The target is a DUF2057 family protein from Shewanella, or possibly one domain of it. Its site combines a helix near the C-terminus with neighbouring strands and loops, and the binder is a nanobody.

Target sequence: MKNIFTKKTHHILGITFVICSQLYIGTASATTLKTSENLSVVSVNGRSIPSYEKIEVSTEKALIELKYRDNFDTNADDSGNWVTSNSLYLILPFESHKKYELITPTINTEEKARDFIKAPTIQLLVNGHPTGEYKLESQSELFTRMLIGTL

Starting nanobody: QVQLVESGGGLVQTGGSLRLSCAASGRTDSIVGMGWFRQAPGKEREFVSSIMSGTGRTFYANSVKGRFTISRDNAKNTVYLQMNSLKAEDTAVYYCAALSLSEDYYTGDIFKMYWGQGTQVTVSS

The predicted pose of the binder on its target:
């Protein structure tokens, strides 16, 4: 039976430091934002967003203007029971190359929709993973909160 | 940096009208909304009205709804507050405010509020 011992080489104090260039990969995929169908993005940072466009966010934080609108049709004429909010505002931080989604709770009645508008809270998904709930603000709530932050 | 200059304040009798103006200068392309606040003697500064830059959406405090109208001239970067049917309770210093995108992410704030120096409105009976 042979006993073979591998020689350990005492290593080099002068090991070349590998320069790990952290390549933040040049696949400049935009950060995106989607919403539930009953919630639409109307503007980003004060710039109007056309309907049906994919929303790309190029800033690390953005002011999102949203509107809630849904139909609770109880008859065939489709003149219906539309529930529509005033503009609602949310400030979000955005990480590069992430997919953001704003999801309303389940709202299947006109009464639930009117209750939602009184105290609108949405869920945020990042790459499909729930990250928390956020309150949406009216224009006056937004401006008043910014006033308090400056006092 | 955004600078705001108000004008149009003054003394008016109850039931009268005034038109306030707020001219914005500097980095006006960073403004996402503008508005008016007021502060009566011995009271806290309170929201009056606002207008959003891109959409032009307006909002009013209940105390002024139907009497005051906010509007914007985008070419002049100027916001107006038309004040009709003035009451003694409308006596205050009126401040223009601009909500602007900050370029200074290292301070932790992405938005800043800029203020004018205020213009006095006095409504006498």
């Amino acid at each position: 039976m042979k006993n073979i011992f591998t020689k350990k080489t005492h290593h080099i104090l002068g090991i070349t430091f590998v320069i790990c260039s952290q390549l933040y990969i040049g696949t400049a995929s935009a950060t995106t934002l989607k919403t539930s169908e009953n919630l639409s993005v109307v503007s980003v940072n004060g710039r109007s967003i056309p309907s049906y466009e994919k929303i790309e966010v190029s800033t690390e934080k953005a002011l999102i203007e949203l509107k809630y609108r849904d139909n609770f049709d109880t008859n065939a004429d489709d003149s219906g029971n539309w529930v529509t909010s005033n503009s609602l505002y949310l400030i979000l931080p955005f990480e590069s190359h992430k997919k953001y989604e704003l999801i309303t709770p389940t709202i299947n009645t006109e009464e639930k929709a009117r209750d939602f508008i009184k105290a609108p809270t949405i869920q945020l998904l990042v790459n499909g993973h729930p990250t928390g709930e956020y309150k949406l603000e009216s224009q006056s709530e937004l401006f008043t909160r910014m006033l308090i932050g400056t006092l | 940096q955004v600078q705001l200059v108000e004008s149009g304040g003054g003394l008016v009798q109850t039931g009268g009208s005034l038109r306030l103006s707020c001219a914005a200068s500097g980095r006006t392309d960073s403004i996402v909304g503008m508005g008016w606040f007021r502060q009566a003697p011995g009271k806290e500064r309170e929201f009056v009205s606002s207008i959003m830059s891109g959409t032009g959406r307006t909002f009013y405090a209940n105390s002024v709804k139907g009497r005051f109208t906010i509007s914007r001239d985008n070419a002049k970067n100027t916001v107006y507050l038309q004040m009709n049917s003035l009451k003694a309770e409308d006596t205050a210093v009126y401040y223009c405010a601009a909500l602007s995108l900050s370029e200074d992410y290292y301070t932790g704030d992405i938005f800043k509020m800029y203020w004018g120096q205020g213009t006095q409105v006095t409504v006498s009976s």

All structures and outcomes here are computational predictions of the interface, not measurements. Numbering runs sequentially along each chain rather than following an antibody scheme.

At the start, nanobody framework residues Phe37, Arg45, Phe47 and Trp115 lay against the target helix at Ser140, Phe143 and Leu147. CDR2 made polar contacts with target Gly46, Glu65, Ser87 and Gln139, while CDR3 spanned the helix and the strands carrying Lys61, Leu63 and Ile91. Each round edited the best design so far, called the parent.

Round 1 tried Ser50Gly in CDR2, and the modelled interface deteriorated sharply. Ser50 had hydrogen-bonded to target Gln139 and rested against Phe143. Glycine has no side chain for either job and loosens the backbone, which may explain why the variant could not be placed reliably on the target.

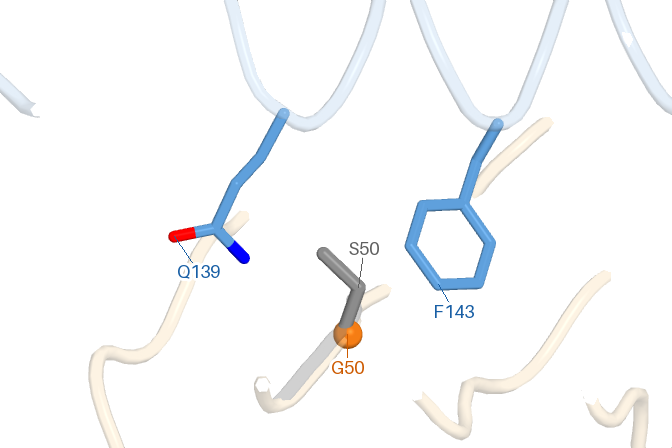
Ser50Gly laid onto the parent's pose near Gln139 and Phe143, with the old side chain gray, the new one orange and target residues blue. Only one of the repeated predictions is pictured each time, with dashes for its possible hydrogen bonds; the discussion ignores those that don't recur across predictions.

Round 2, Met34Trp+Met113Val, left predicted binding about the same. CDR1 position 34 only grazed target Phe143 with either side chain. In CDR3, the shorter Val113 kept Met146 but no longer reached Phe143, a loss the pair apparently tolerated.

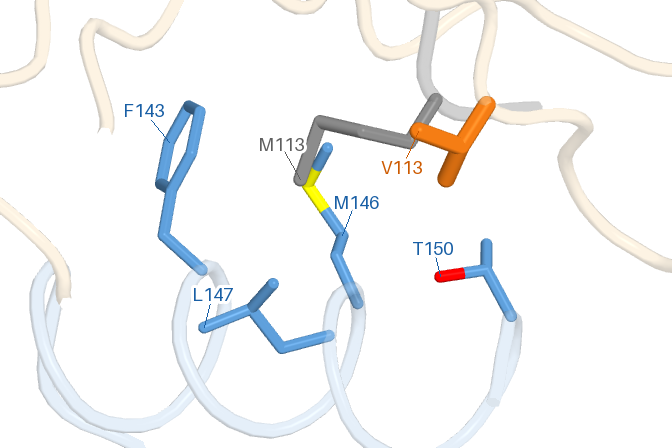
Met113Val beside target Phe143, Met146 and Leu147.

With Phe111Leu in round 3, the modelled interface improved. The CDR3 phenylalanine had touched target Ala62, Leu63 and Ile91, whereas leucine sat against Ile91 and Met146. A smaller aliphatic group may fit more easily between strand and helix. Nanobody Ser50 also gained a backbone hydrogen bond with Gln139. This became the parent.

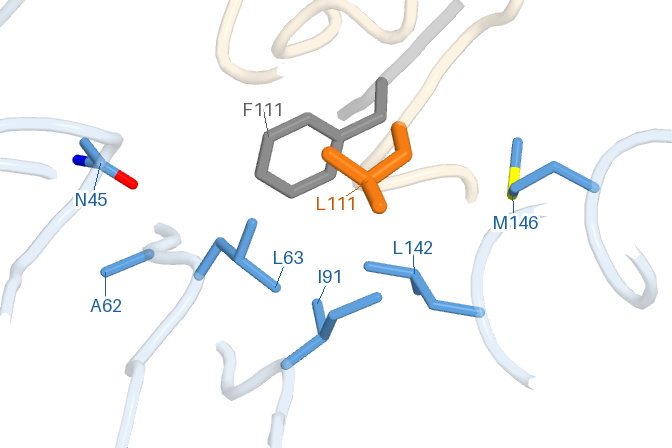
Phe111Leu among target Ala62, Leu63, Ile91 and Met146.

Round 4 tested Thr55Tyr+Leu111Ile and made no real difference to the prediction. CDR2 position 55 traded a hydrogen bond to target Glu65 for packing on Val42, and Ile111 kept leucine's partners. Nanobody Asp109 picked up a backbone hydrogen bond with Lys61, but the parent stayed.

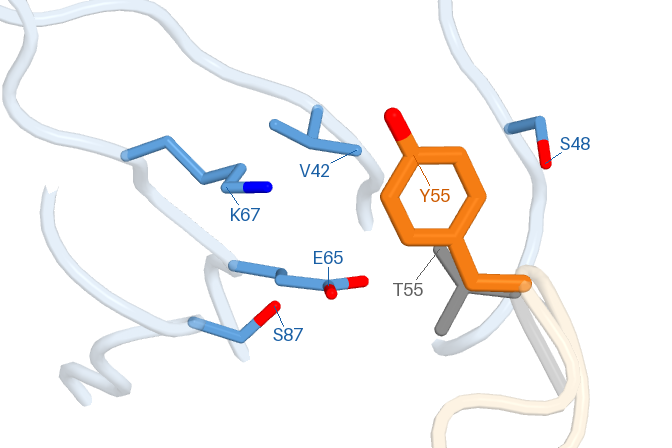
Thr55Tyr near target Val42, Ser48 and Glu65.

Leu111Ser, in round 5, was predicted to bind better. Serine only brushed target Ile91 and Met146, so local packing did not explain the gain. Elsewhere, nanobody Leu101 settled against Ala62 and Ile91, perhaps using the freed space, and Thr55 met Gly46. Hydrogen bonds to Gly46 and Glu65 were lost, along with Val32's contact with Asn45. Ser111 was carried forward.

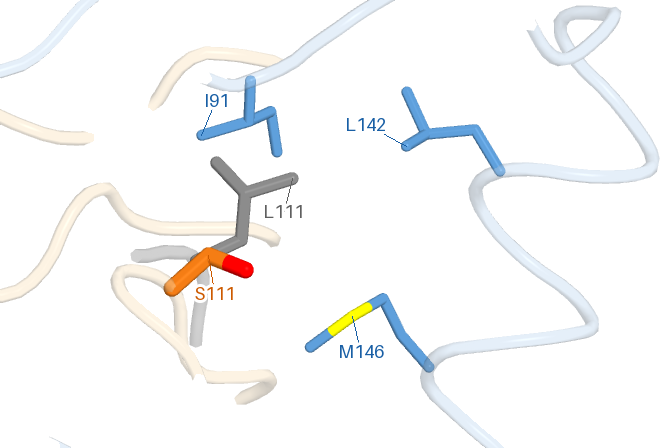
Leu111Ser facing target Ile91, Leu142 and Met146.

Round 6 combined Asp109Tyr+Ile110Leu in CDR3, and the modelled interface held level. Neither residue at 109 had a lasting target contact. Leu110 preserved isoleucine's hydrophobic packing on target Ile91, Leu92 and Pro93 but let go of Lys61, while nanobody Leu101 left Ala62.

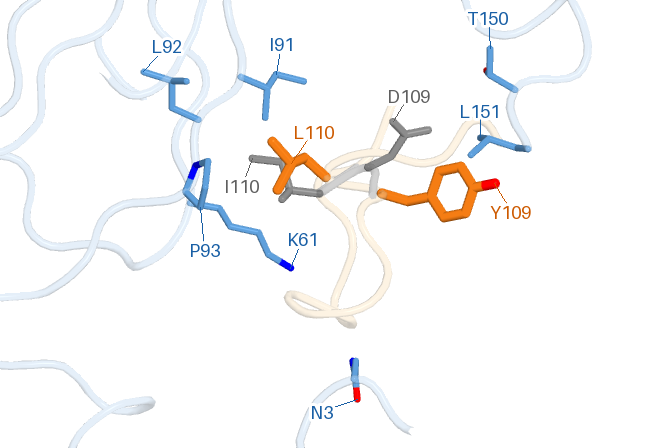
Asp109Tyr+Ile110Leu with target Lys61, Ile91, Leu92 and Pro93.

Round 7 tried Asp109Tyr alone, which was predicted to bind much worse. The position still had no stable partner. Nanobody Ile110 lost target Pro93 and Leu101 gained Leu63, small changes that hardly account for the drop. Since the same tyrosine was tolerated alongside Leu110, its effect seemed to depend on the surrounding loop.

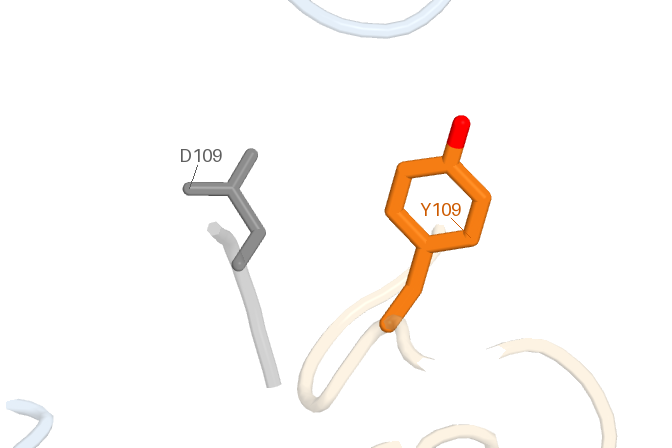
Asp109Tyr with the parent laid onto the variant's pose, and no target residue close enough to draw.

In round 8, Leu101Ile+Tyr106Arg made the modelled interface deteriorate. Ile101 touched target Lys61, Ala62 and Ile91 just as leucine had, and position 106 stayed without a regular partner. The contacts gave no clear cause, and either CDR3 edit could have been responsible.

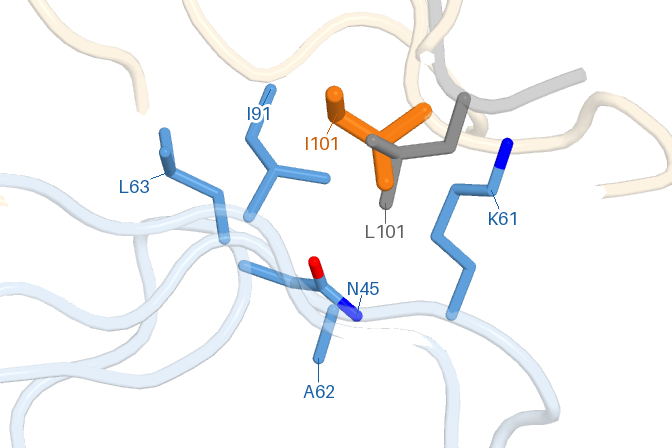
Leu101Ile against target Lys61, Ala62 and Ile91.

Phe59Asn+Leu101Met followed in round 9, with far worse predicted binding. In CDR2, Asn59 kept target Gln139 but lost the ring's contact with Ser140. Met101 added Leu63, and nanobody Val32 regained Asn45, but Ile110 came off Ile91 and Leu92, and Thr55 off Gly46. Disturbed CDR3 packing may have contributed, though the edits could not be separated.

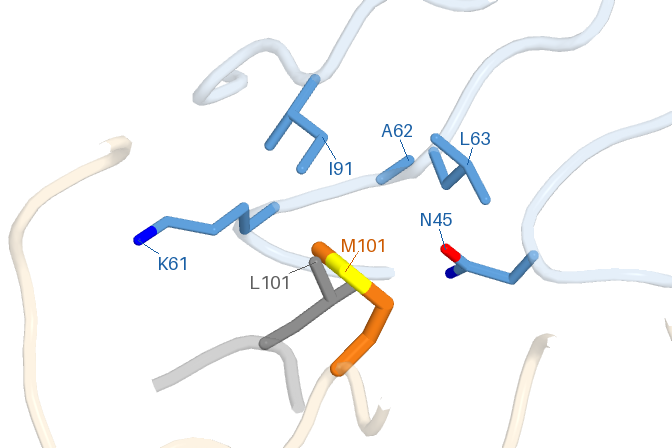
Leu101Met near target Lys61, Ala62, Leu63 and Ile91.

Round 10 paired Ser50Gly+Phe59Tyr, and the modelled interface deteriorated severely. In the parent, Ser50 had hydrogen-bonded to target Gln139 and touched Phe143, with Phe59 lying on Gln139 and Ser140. The variant had no dependable pose. Glycine alone had done the same in round 1, making it the likelier cause.

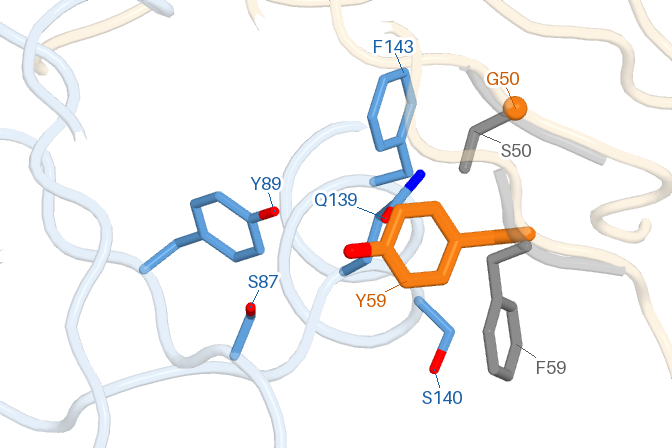
Ser50Gly+Phe59Tyr laid onto the parent's pose by target Gln139, Ser140 and Phe143.

For Arg57Ala+Ser111Leu in round 11, the modelled interface improved. CDR2 position 57 gave up its salt bridge with target Glu65 but kept its backbone hydrogen bond with Gln139, and Leu111 made hydrophobic contact with Leu63, Ile91 and Met146.

The pose shifted too. Nanobody Val32 met Asn45 and Gly46, and Gly54 recovered its backbone pairing with Gly46. Ser50 lost its backbone bond with Gln139, Thr55 left Gly46, and Leu101 left Ala62. Leucine had been beaten by serine in round 5, so its value here may have depended on the new pose. Both edits entered the parent.

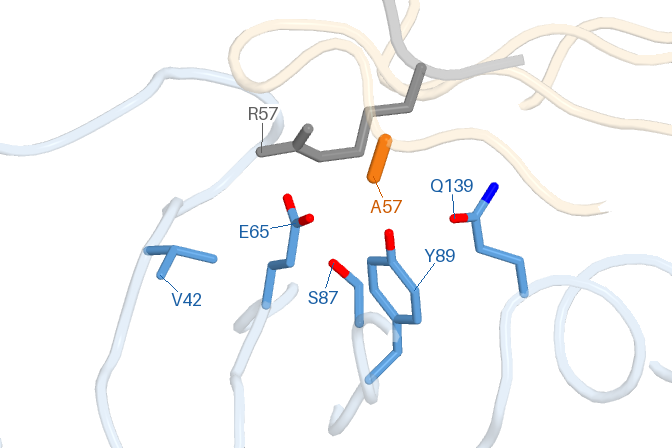
Arg57Ala near target Glu65, Ser87 and Gln139.

Round 12, Val32Ile in CDR1, was predicted to bind about as well as the parent. The larger side chain kept target Gly46 but lost Asn45 and Leu63, suggesting that those contacts mattered little.

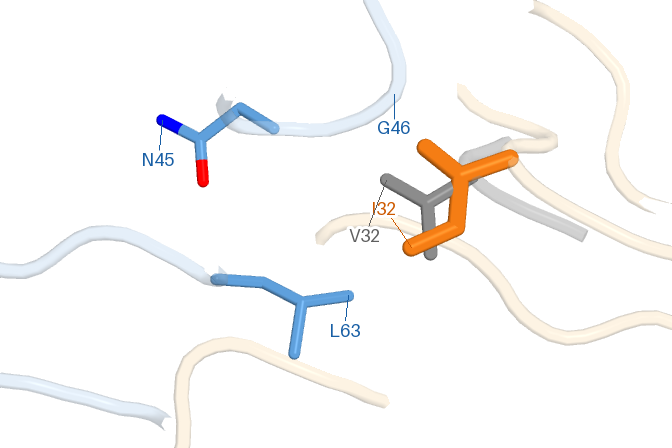
Val32Ile beside target Asn45, Gly46 and Leu63.

Ser50His+Ile110Met, in round 13, was predicted to bind worse. His50 pressed on target Gln139 and Phe143 with a backbone hydrogen bond, but lacked serine's side-chain bond. Met110 exchanged Ala62 for Leu92 and Pro93, and nanobody Ser102 gained a backbone bond with Lys61. However, Val32 lost Gly46, and framework Phe37 and Arg45 lost Thr144 and Leu147. The added bulk may have eased the framework away from the helix.

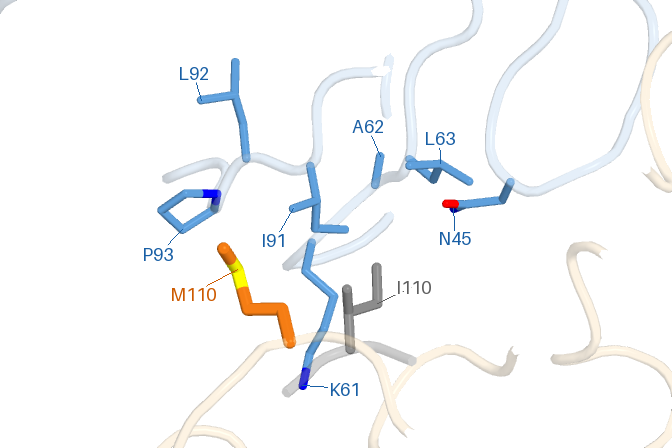
Ile110Met among target Lys61, Ala62, Ile91, Leu92 and Pro93.

Round 14 put Gly33Ile into CDR1, and the modelled interface deteriorated greatly. Isoleucine packed on target Phe143, which glycine had scarcely reached, and nanobody Leu111 gained Leu142. Yet Met52 lost Phe143, Phe37 lost Thr144 and Thr55 lost Val42. The new side chain probably crowded an already occupied surface.

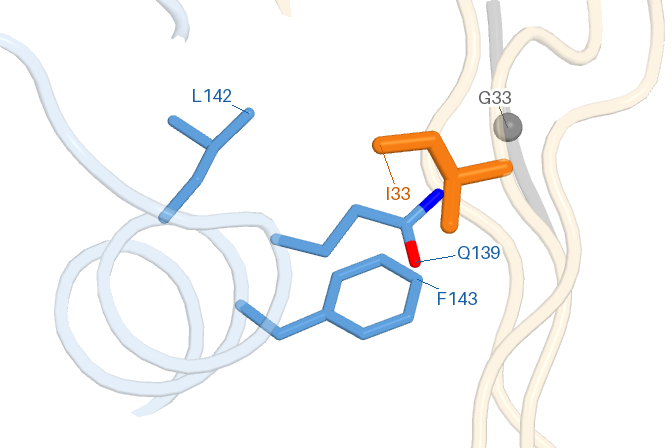
Gly33Ile near target Gln139, Leu142 and Phe143.

With Thr58Asn+Leu111Met in round 15, predicted binding got worse. CDR2 position 58 only skimmed target Gln139 either way, and Met111 kept Leu63, Ile91 and Met146. Nanobody Phe59 slipped off Ser138, but that alone was no convincing explanation.

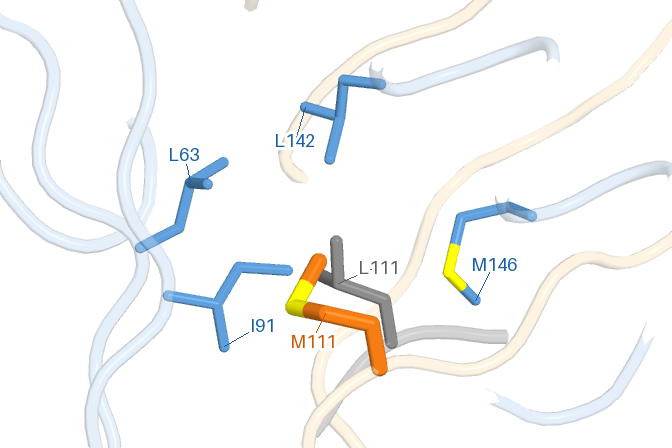
Leu111Met against target Leu63, Ile91 and Met146.

Round 16 brought Ala57Asn+Phe59Asn, and the modelled interface deteriorated. Asn57 added hydrogen bonds to target Glu65 and Ser87, while Asn59 kept Gln139 but gave up Asn86, Ser138 and Ser140. Nanobody Ser50 regained its backbone bond with Gln139, and Tyr105 and Tyr106 reached Thr59 and Glu60 on the target. The new polar contacts may not have repaid the cost of shedding water.

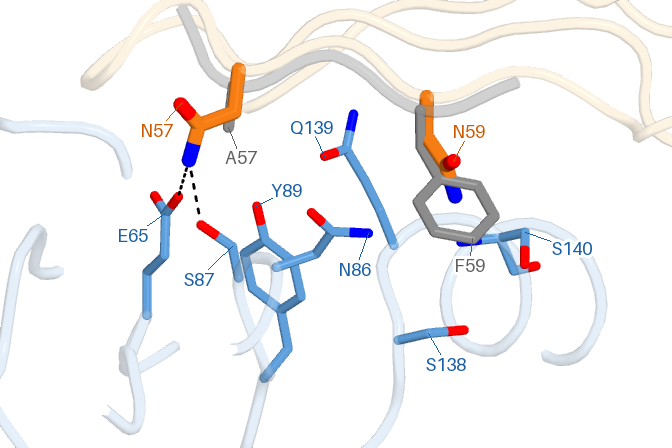
Ala57Asn+Phe59Asn with target Glu65, Asn86, Ser87 and Gln139.

Phe59Ser+Glu103Tyr, in round 17, was predicted to bind better. Ser59, like asparagine before it, touched only target Gln139, so the ring's wider contacts were evidently dispensable. Ser50 again recovered its backbone bond with Gln139. In CDR3, Glu103 had lacked a steady partner, whereas Tyr103 lightly touched target Glu60. Removing a negative charge near that glutamate may have helped, but neither edit was tested alone. The pair was kept.

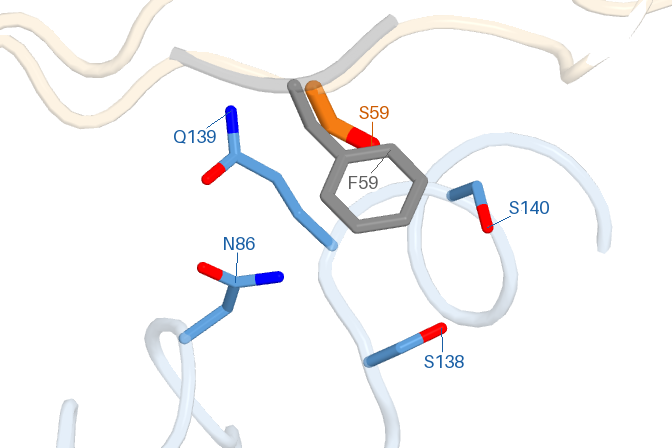
Phe59Ser beside target Asn86, Ser138, Gln139 and Ser140.

Round 18 tried Ser50Asn+Leu101Ile, and predicted binding was worse. Asn50 still hydrogen-bonded to target Gln139 and touched Phe143, and position 101 stayed on Asn45. Nanobody Trp115 gained a hydrogen bond to Thr150, while Thr55 lost its backbone bond with Ser48. Asparagine may have been too large for this spot, although Ile101 had also been part of the setback in round 8.

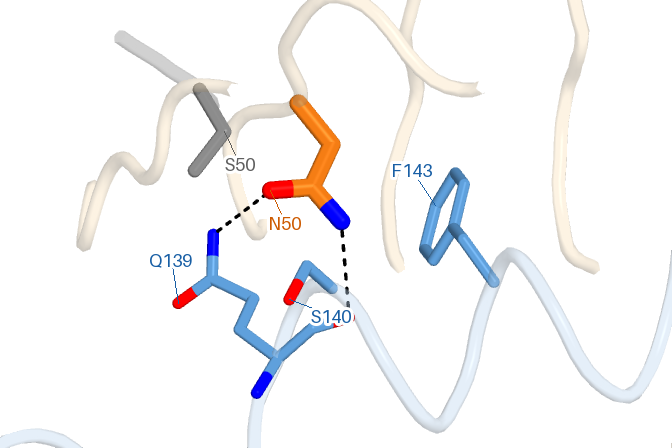
Ser50Asn near target Gln139, Ser140 and Phe143.

The best design came from round 17 and carried Arg57Ala+Phe59Ser+Glu103Tyr+Phe111Leu. It had a confidently modelled interface and was predicted to bind far better than the start.

Its sequence: QVQLVESGGGLVQTGGSLRLSCAASGRTDSIVGMGWFRQAPGKEREFVSSIMSGTGATSYANSVKGRFTISRDNAKNTVYLQMNSLKAEDTAVYYCAALSLSYDYYTGDILKMYWGQGTQVTVSS

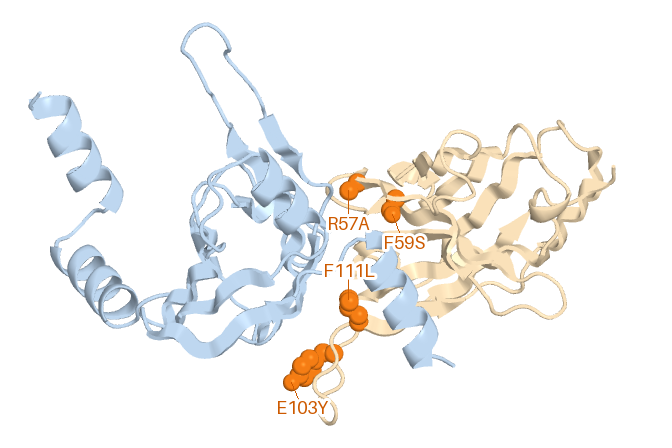
The final complex, with the target pale blue, the nanobody pale orange and side chains that differ from the start as orange spheres.

Overall, the predictions favored hydrophobic cover over the target helix at Phe143, Met146 and Leu147, supplied by nanobody Phe37, Phe47, Met52, Leu99, Met113 and Trp115, though most of these were never varied. Beside Phe143, they favored glycine at 33 and a small hydrogen-bonding serine at 50 to meet Gln139. Along the target strands at Lys61, Leu63 and Ile91, aliphatic side chains at 110 and 111 suited the best design, although serine also worked at 111 in an earlier pose.

In CDR2, the favored arrangement had small residues at 57 and 59, the latter arriving with Tyr103, and backbone hydrogen bonds to target Gly46, Ser48 and Gln139. A salt bridge to Glu65 was not required. The changes to avoid were glycine at 50, bulk at 33 and tyrosine at 109 on its own. Larger residues at 50, asparagine at 59 and replacements for Leu101 also fared poorly in the predictions, but only ever alongside other edits.